# Designing a nanobody against a bacterial histidine kinase

The target is a HAMP domain-containing histidine kinase from a Chitinophagaceae bacterium.

Target sequence: MKNMIAEQQTTSRLFQLVEQLVRSSQPSLTKSHSCVVNDIPEDLLVHTDQEMLSTVISGMLGIAITNAKDSCIRISATMNSNMVNLDLRDYNRFNSYSSASGLRHMQTLVSRIGGTLALVSRRQGEKTIALSFPCRQDAA

Starting nanobody, numbered sequentially rather than by an antibody scheme: EVQLVESGGGLVQTGDSLRLSCAASGSTKGIDASAWFRQAPGKQRELVARVLQSGETNYADFAKVRFTISRDTAKQTVYLQMSSLRPEDTAVYYCAVIIDIIEYWGQGTQVTVSS

Predicted complex (target, then binder):
């Protein structure tokens, strides 16, 4: 018997989804003297399991909150060839992200939506938590 | 630790085929995802193709018909077969892999397609 879950995939504005999650994180960001700027285009629509996507993005924010100090963190997203790329970039190159093991546990969730999750170190030491997942909508 | 070795690039004519190879070494853990990206002069780096551990693939629109990503898990190698090459495919091609949440990048291999 297949484990078919009665999930509801919905179309949502990614900007609004992330904005709600950022608001929920604001007390923790204040403690670390950091902020999050949501640079996601307001018209970017995604059709996916919204609960699972929210869980993944909340986890990404949690990792950033744990590791970021004195930082401006920018979240951006693009859609290219039916793939959504969502980046959480910490512009303080001195944040090492040594406590990022929580991303490993989220890989299983992300793989269920056909995506990938990774920590990327840029040449100058800046860290990006990068999420990529397919979106099957024709609207970009 | 983890090293990516890219090969197979070069100068070719319009209509030719090339196969790029990217071999990963230095890890006992498996590859969660592999991808090829390209960057033409003055342009942003863009995804060409991706293959997940499950075998699921994703291609950029320009690549869907002409390029094929594949892998050899025994050799920890990912390939990009490029056919019907055009001058607009001229770029530095980069291999990327994700192993244990860390994304590793190769140094890039130049592909140049002349008229």
């Amino acid at each position: 018997m297949k484990n078919m879950i009665a999930e509801q995939q919905t179309t949502s504005r990614l900007f609004q989804l992330v904005e709600q999650l950022v608001r929920s994180s604001q007390p923790s960001l204040t403690k670390s003297h950091s902020c999050v700027v949501n640079d996601i285009p307001e018209d970017l629509l995604v059709h996916t399991d919204q609960e699972m996507l929210s869980t993944v993005i909340s986890g990404m924010l949690g990792i950033a909150i744990t590791n970021a100090k004195d930082s401006c963190i920018r979240i951006s997203a693009t859609m290219n060839s039916n793939m959504v790329n969502l980046d959480l970039r910490d512009y303080n190159r001195f944040n090492s992200y040594s406590s990022a093991s929580g991303l490993r546990h989220m890989q299983t969730l992300v793989s269920r939506i056909g995506g990938t999750l990774a920590l990327v170190s840029r040449r100058q030491g800046e860290k990006t938590i990068a999420l990529s997942f397919p979106c099957r909508q024709d609207a970009a | 630790e983890v090293q990516l070795v890219e090969s197979g690039g070069g100068l070719v004519q319009t209509g030719d085929s090339l196969r790029l190879s990217c071999a990963a070494s230095g890890s006992t853990k498996g590859i969660d995802a592999s991808a090829w990206f390209r960057q033409a002069p003055g342009k942003q780096r863009e995804l060409v193709a991706r293959v997940l551990q499950s075998g699921e693939t994703n291609y950029a629109d320009f690549a869907k018909v002409r390029f094929t990503i594949s892998r050899d898990t025994a050799k920890q190698t990912v390939y990009l077969q490029m056919s019907s090459l055009r001058p607009e495919d001229t770029a530095v091609y980069y291999c990327a892999v994700i192993i244990d949440i860390i994304e590793y990048w190769g140094q890039g291999t130049q592909v140049t397609v002349s008229s």

All structures and outcomes described here are computed predictions, and none has been measured in an experiment.

## Trial 1: Ala33→Trp/Leu52→Val/Ile98→Val

The binder's Ala33, in CDR1, grazes target Thr116. Its Leu52, in CDR2, rests on target Gly114, and its Ile98, in CDR3, lies against target Thr116 and Ala118.

Predicted affinity decreases, and the variant has no reliable placement on the target. Tryptophan may crowd a tight space while the shorter valines loosen the packing, but their effects cannot be separated. The starting design remains the parent sequence, on which each trial builds until a better variant replaces it.

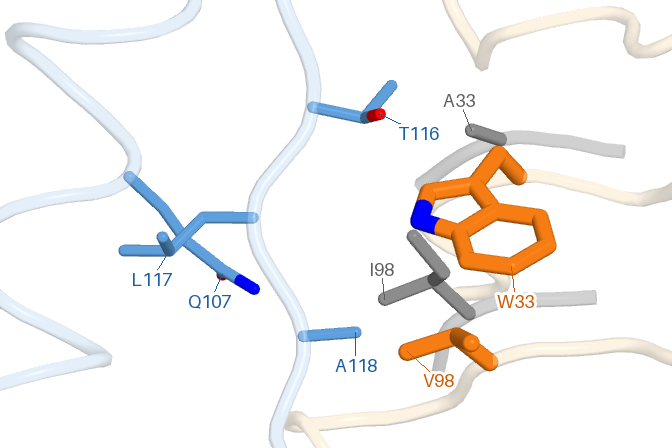
Ile98→Val and Ala33→Trp near target Gln107, Thr116 and Ala118, with old side chains in gray, new ones in orange and target residues in blue. Here and below, any dashes link polar atoms that lie close in one sampled model; some don't hold up in repeat predictions, and the text doesn't count them.

## Trial 2: Asp100→Tyr

In the binder's CDR3, Asp100 leans against target Arg104 and forms a salt bridge with it.

This swap is expected to hurt, and no convincing complex emerges. Tyrosine can stack against arginine, but it is bulky and neutral, so the lost charge pairing is a likely cause.

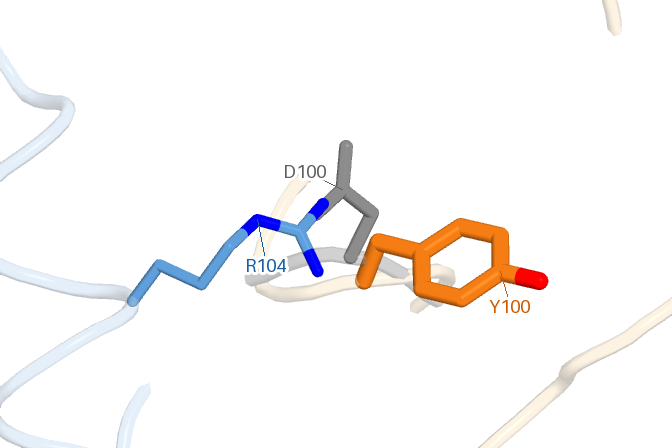
Asp100→Tyr beside target Arg104.

## Trial 3: Asp100→Arg/Ile101→Arg/Glu103→Val

All three swaps fall in CDR3, where Asp100 pairs with target Arg104 and Glu103 touches target Val120. Binder Ile101 nestles against Leu103, Arg104 and Gln107 of a target helix, while its backbone hydrogen-bonds to that of target Leu119.

The combination is predicted to be damaging and leaves the binder's position uncertain. Two new positive charges near target Arg104 probably cause repulsion, and losing the hydrophobic isoleucine may add to the cost.

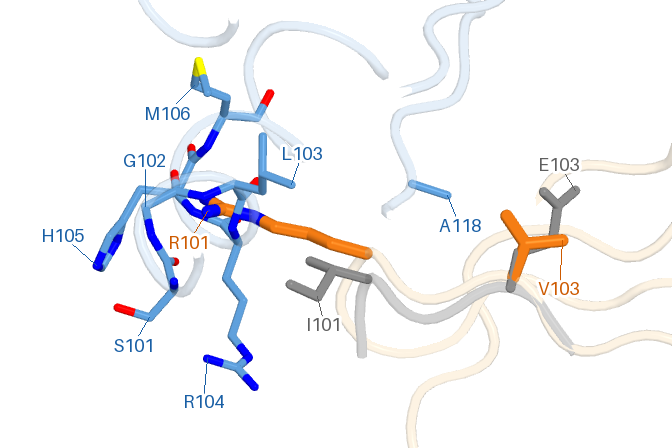
Ile101→Arg and Glu103→Val, overlaid on the parent pose near target Leu103, Arg104 and Ala118.

## Trial 4: Asn58→Ser/Tyr59→Arg/Asp100→Arg

In the binder's CDR2, Asn58 sits against target Met83 and Tyr59 brushes target Ser81. Binder Asp100 supplies the salt bridge to target Arg104.

Predicted affinity drops, with no dependable binding arrangement. Placing arginine opposite arginine is a plausible reason, although the CDR2 swaps could also contribute.

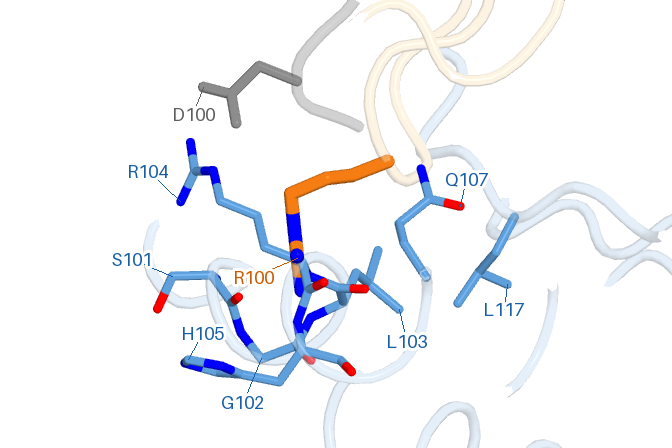
Asp100→Arg, overlaid on the parent pose near target Arg104, His105 and Gln107.

## Trial 5: Asn58→Trp

Here the only change is to binder Asn58, the small polar CDR2 residue that meets Met83 on a target strand.

Predicted affinity increases greatly. Trp58 keeps that contact and also reaches Ser81 in the adjoining target loop. Its broad indole ring probably covers this surface more fully, and methionine is generally a good partner for aromatic rings. Trp58 joins the parent sequence.

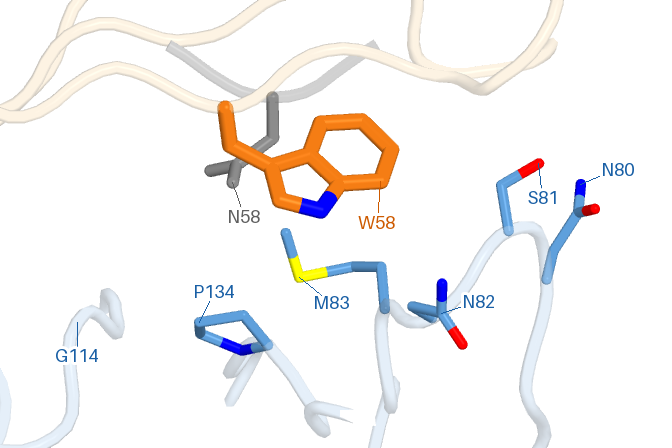
Asn58→Trp among target Ser81, Asn82, Met83 and Pro134.

## Trial 6: Glu103→Trp

In the updated parent sequence, the binder's CDR3 residue Glu103 makes only glancing contact with target Val120.

The swap is expected to hurt badly and is not kept. The binder no longer settles into a clear position. A large ring may be hard to accommodate with the loops as they stand, though the faint original contact does not explain so large a loss.

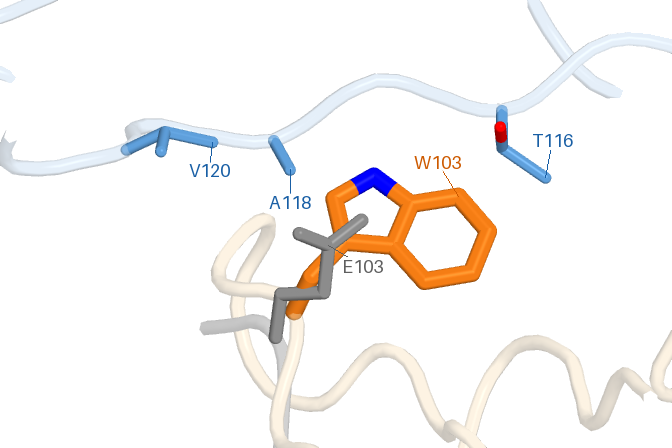
Glu103→Trp, overlaid on the parent pose beside target Thr116, Ala118 and Val120.

## Trial 7: Lys29→Gly/Asp32→Ile/Glu103→Trp

In the binder's CDR1, Lys29 has no lasting contact with the target and Asp32 skims target Gln107. Binder Glu103 lightly touches target Val120.

Together, these swaps are predicted to be advantageous, and all three enter the parent sequence. Ile32 now rests against target Gln107, while Trp103 only brushes target Thr116 and Ala118. Binder Asp100 gains a backbone hydrogen bond to target Gln107, and binder Ile101 gains packing against target Leu119. Meanwhile, binder Arg50 loses its contacts with target Met83 and Thr116.

Since the same tryptophan is predicted to be damaging alone, the CDR1 swaps appear either to accommodate it or to outweigh its cost. Which of them matters more is unresolved.

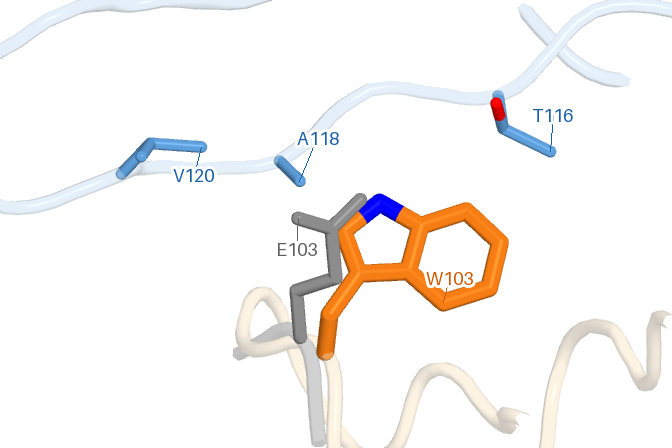
Glu103→Trp beside target Thr116, Ala118 and Val120.

## Trial 8: Ile98→Lys

The binder's Ile98, in CDR3, lies against Thr116 on a target strand.

Predicted affinity falls sharply, and no trustworthy complex is found. Lysine likely brings a charge into a close-packed spot without a partner to offset the cost of shedding water.

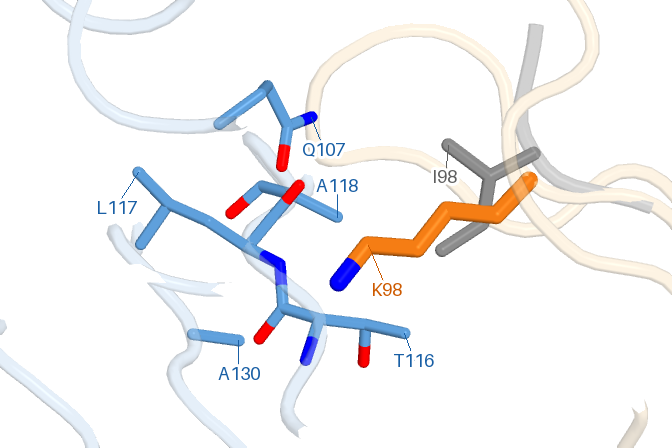
Ile98→Lys, overlaid on the parent pose near target Gln107, Thr116 and Ala118.

## Trial 9: Arg50→Ser

From the binder's CDR2, Arg50 hydrogen-bonds to the backbone of target Gly114.

Serine here is predicted to be severely damaging, and the binding geometry becomes uncertain. It can form hydrogen bonds too, but is probably too short to span the distance to the target loop.

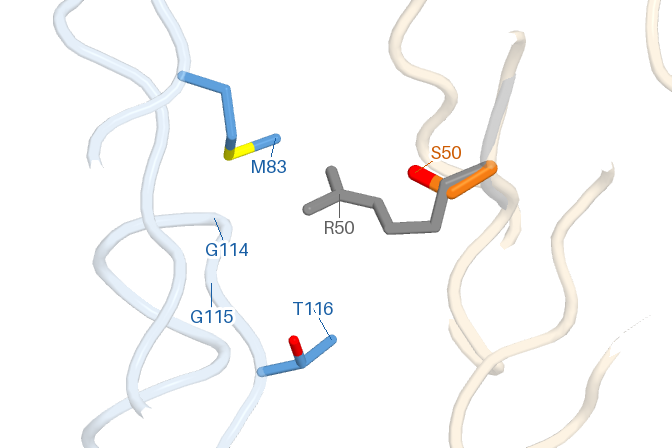
Arg50→Ser, overlaid on the parent pose near target Met83, Gly114 and Thr116.

## Trial 10: Arg50→His/Glu56→Leu/Trp58→Arg

These swaps all lie in the binder's CDR2. Arg50 bonds to the backbone of target Gly114, and Glu56 forms a salt bridge with target Arg136. Trp58 covers target Ser81 and Met83 and hydrogen-bonds to target Asn82.

The result is a large decrease in predicted affinity, with no well-defined placement. Any of the three could be responsible: histidine has less reach, leucine cannot form a salt bridge, and arginine lacks the indole's broad nonpolar face.

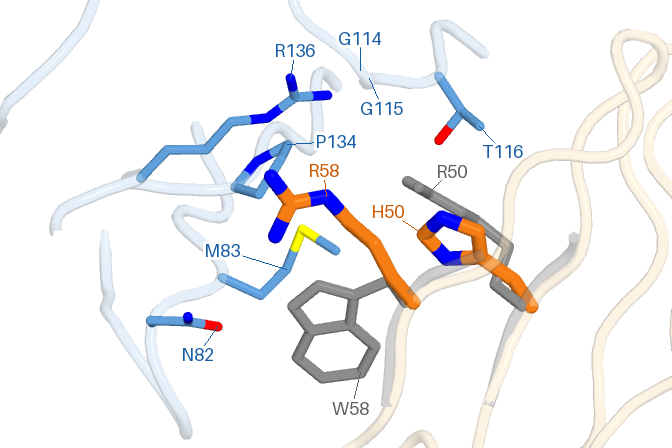
Trp58→Arg and Arg50→His, overlaid on the parent pose near target Asn82, Met83, Gly114 and Arg136.

## Trial 11: Gly29→Lys/Ile32→Leu/Gln53→Ser

Binder Ile32 contacts target Gln107, whereas neither Gly29 in CDR1 nor Gln53 in CDR2 touches the target consistently.

This set is expected to hurt a great deal, and the variant cannot be positioned reliably. The direct contacts explain little. Restoring lysine or changing the branching at position 32 might reshape CDR1, but an effect of Ser53 cannot be excluded.

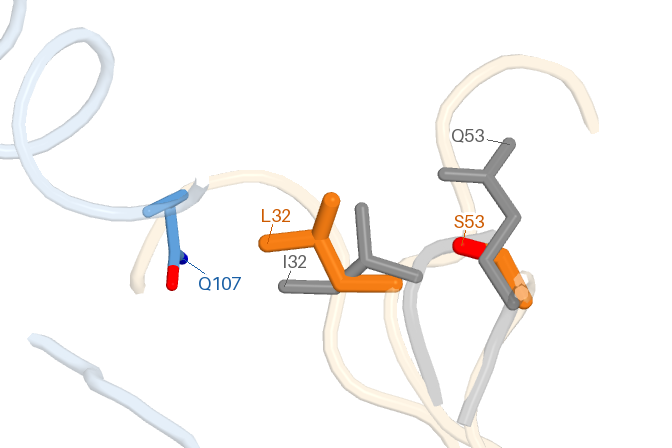
Ile32→Leu and Gln53→Ser, overlaid on the parent pose with target Gln107.

## Trial 12: Gly30→Pro

The binder's Gly30 sits in CDR1 and makes no persistent contact with the target.

The swap is expected to help, and Pro30 is carried into the parent sequence. Proline makes no steady contact either, but the interface shifts elsewhere. Binder framework residue Leu47 now meets target Met83, and binder Ile98 and Trp103 both settle against target Ala118. Binder Asp100 loses its packing against target Arg104 while keeping the salt bridge.

Glycine allows the most backbone freedom and proline the least, so the swap may hold CDR1 in a shape that seats the rest of the binder better.

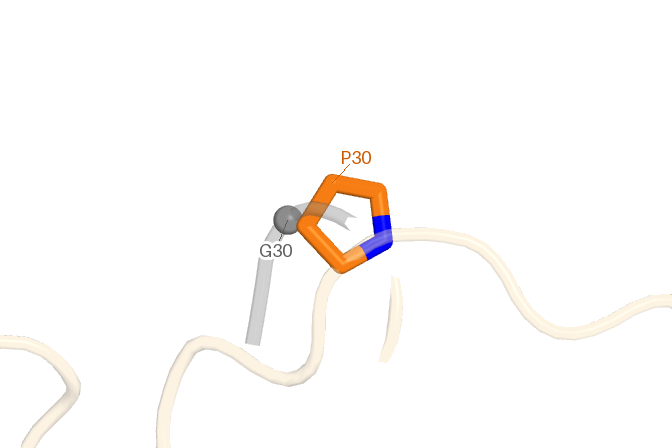
Gly30→Pro, with no target residue near enough to be drawn.

## Trial 13: Ile32→Glu/Trp58→Ser/Trp103→Leu

Binder Ile32 now only grazes target Gln107. Binder Trp58 spans target Ser81, Asn82 and Met83, with a hydrogen bond to Asn82. Binder Trp103 lies across target Ala118 and Val120 and shares a backbone hydrogen bond with target Leu119.

Predicted affinity decreases steeply. Glu32 still skims target Gln107, which binder Ile101 now presses against. Leu103 keeps the backbone bond and the contact with target Val120, but not Ala118. Ser58 has no stable contact, binder Leu52 loses target Gly114, and binder Asp61 loses its packing and backbone hydrogen bond with target Ser81.

This pattern suggests that the CDR2 side loosens without Trp58, in keeping with trial 5, although the other swaps may share the cost.

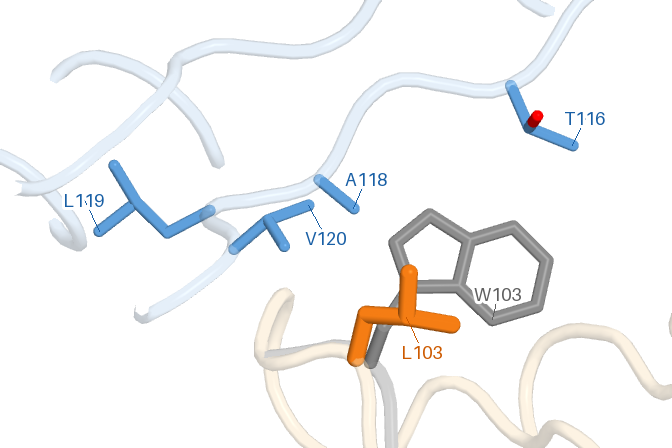
Trp103→Leu beside target Thr116, Ala118, Leu119 and Val120.

## Trial 14: Ile98→Ser

The binder's Ile98 covers target Thr116 and Ala118, neighbors on one face of a strand.

Serine is predicted to be highly damaging, and no clear binding mode remains. Both a long charged residue and a small polar one fare poorly here, which suggests that this spot needs hydrophobic bulk.

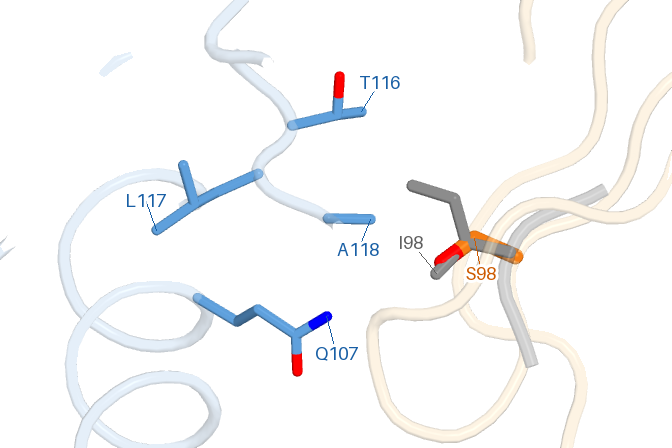
Ile98→Ser, overlaid on the parent pose near target Thr116, Leu117 and Ala118.

## Trial 15: Asp100→Asn/Ile101→Thr/Trp103→Phe

In the binder's CDR3, Asp100 pairs with target Arg104 and makes a backbone hydrogen bond to target Gln107. Ile101 touches target Ala100 and Leu103, while Trp103 covers target Ala118 and Val120. Both also form backbone hydrogen bonds with target Leu119.

Predicted affinity drops heavily, leaving the binder without a credible placement. Each replacement resembles the original in shape, but together they remove a charge and shrink two nonpolar surfaces. Those losses may add up.

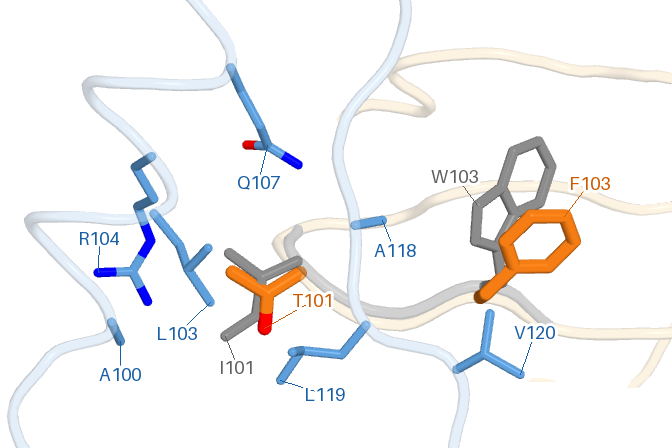
Ile101→Thr and Trp103→Phe, overlaid on the parent pose near target Ala100, Leu103, Ala118, Leu119 and Val120.

## Trial 16: Ile32→Val

Ile32, in the binder's CDR1, has just a light touch on target Gln107.

Valine is predicted to be tolerated, with essentially no change in affinity, so the parent sequence keeps isoleucine. Val32 sits more snugly against target Gln107, while binder Asp61 loses its packing and backbone hydrogen bond with target Ser81. Valine and isoleucine are both hydrophobic and branch next to the backbone, which may let either serve here.

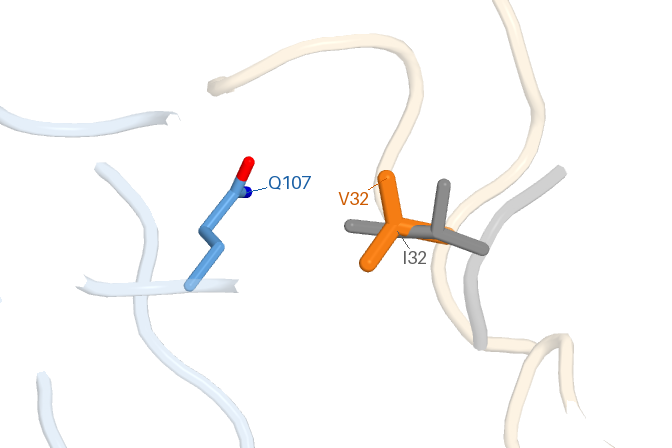
Ile32→Val beside target Gln107.

## What this target wants from a binder

The best design comes from trial 12 and carries Lys29→Gly/Gly30→Pro/Asp32→Ile/Asn58→Trp/Glu103→Trp. Its predicted affinity is far higher than that of the starting nanobody, and its interface is modelled with confidence.

Final sequence: EVQLVESGGGLVQTGDSLRLSCAASGSTGPIIASAWFRQAPGKQRELVARVLQSGETWYADFAKVRFTISRDTAKQTVYLQMSSLRPEDTAVYYCAVIIDIIWYWGQGTQVTVSS

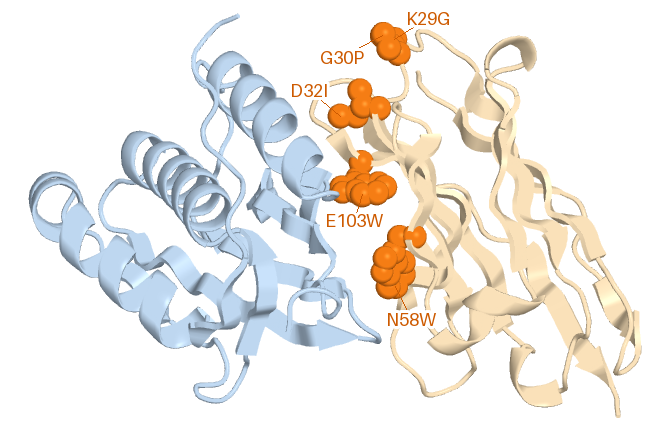
The whole final complex, with the target in pale blue, the binder in pale orange and the side chains that differ from the start as orange spheres.

On the CDR2 side, the predictions favor tryptophan at binder position 58, covering target Ser81, Asn82 and Met83, with the binder's framework residues Leu47 and Asp61 touching the same patch. They also favor a long hydrogen-bond donor, Arg50, reaching the backbone of target Gly114, where binder Leu52 rests too.

In CDR3, they favor hydrophobic Ile98 over target Thr116 and Ala118, and acidic Asp100 opposite target Arg104. Binder Ile101 and Trp103 add nonpolar packing and backbone bonds to target Leu119, although Ile101 is never changed alone and Trp103 is favored only alongside CDR1 swaps. CDR1 seems to act largely through its shape, with Gly29, Pro30 and either isoleucine or valine at position 32.

The predictions argue against shortening binder Arg50, putting a charged or small polar residue at position 98, or giving up the negative charge at position 100. Combinations that remove Trp58 or trim the nonpolar side chains of CDR3 are also expected to weaken binding.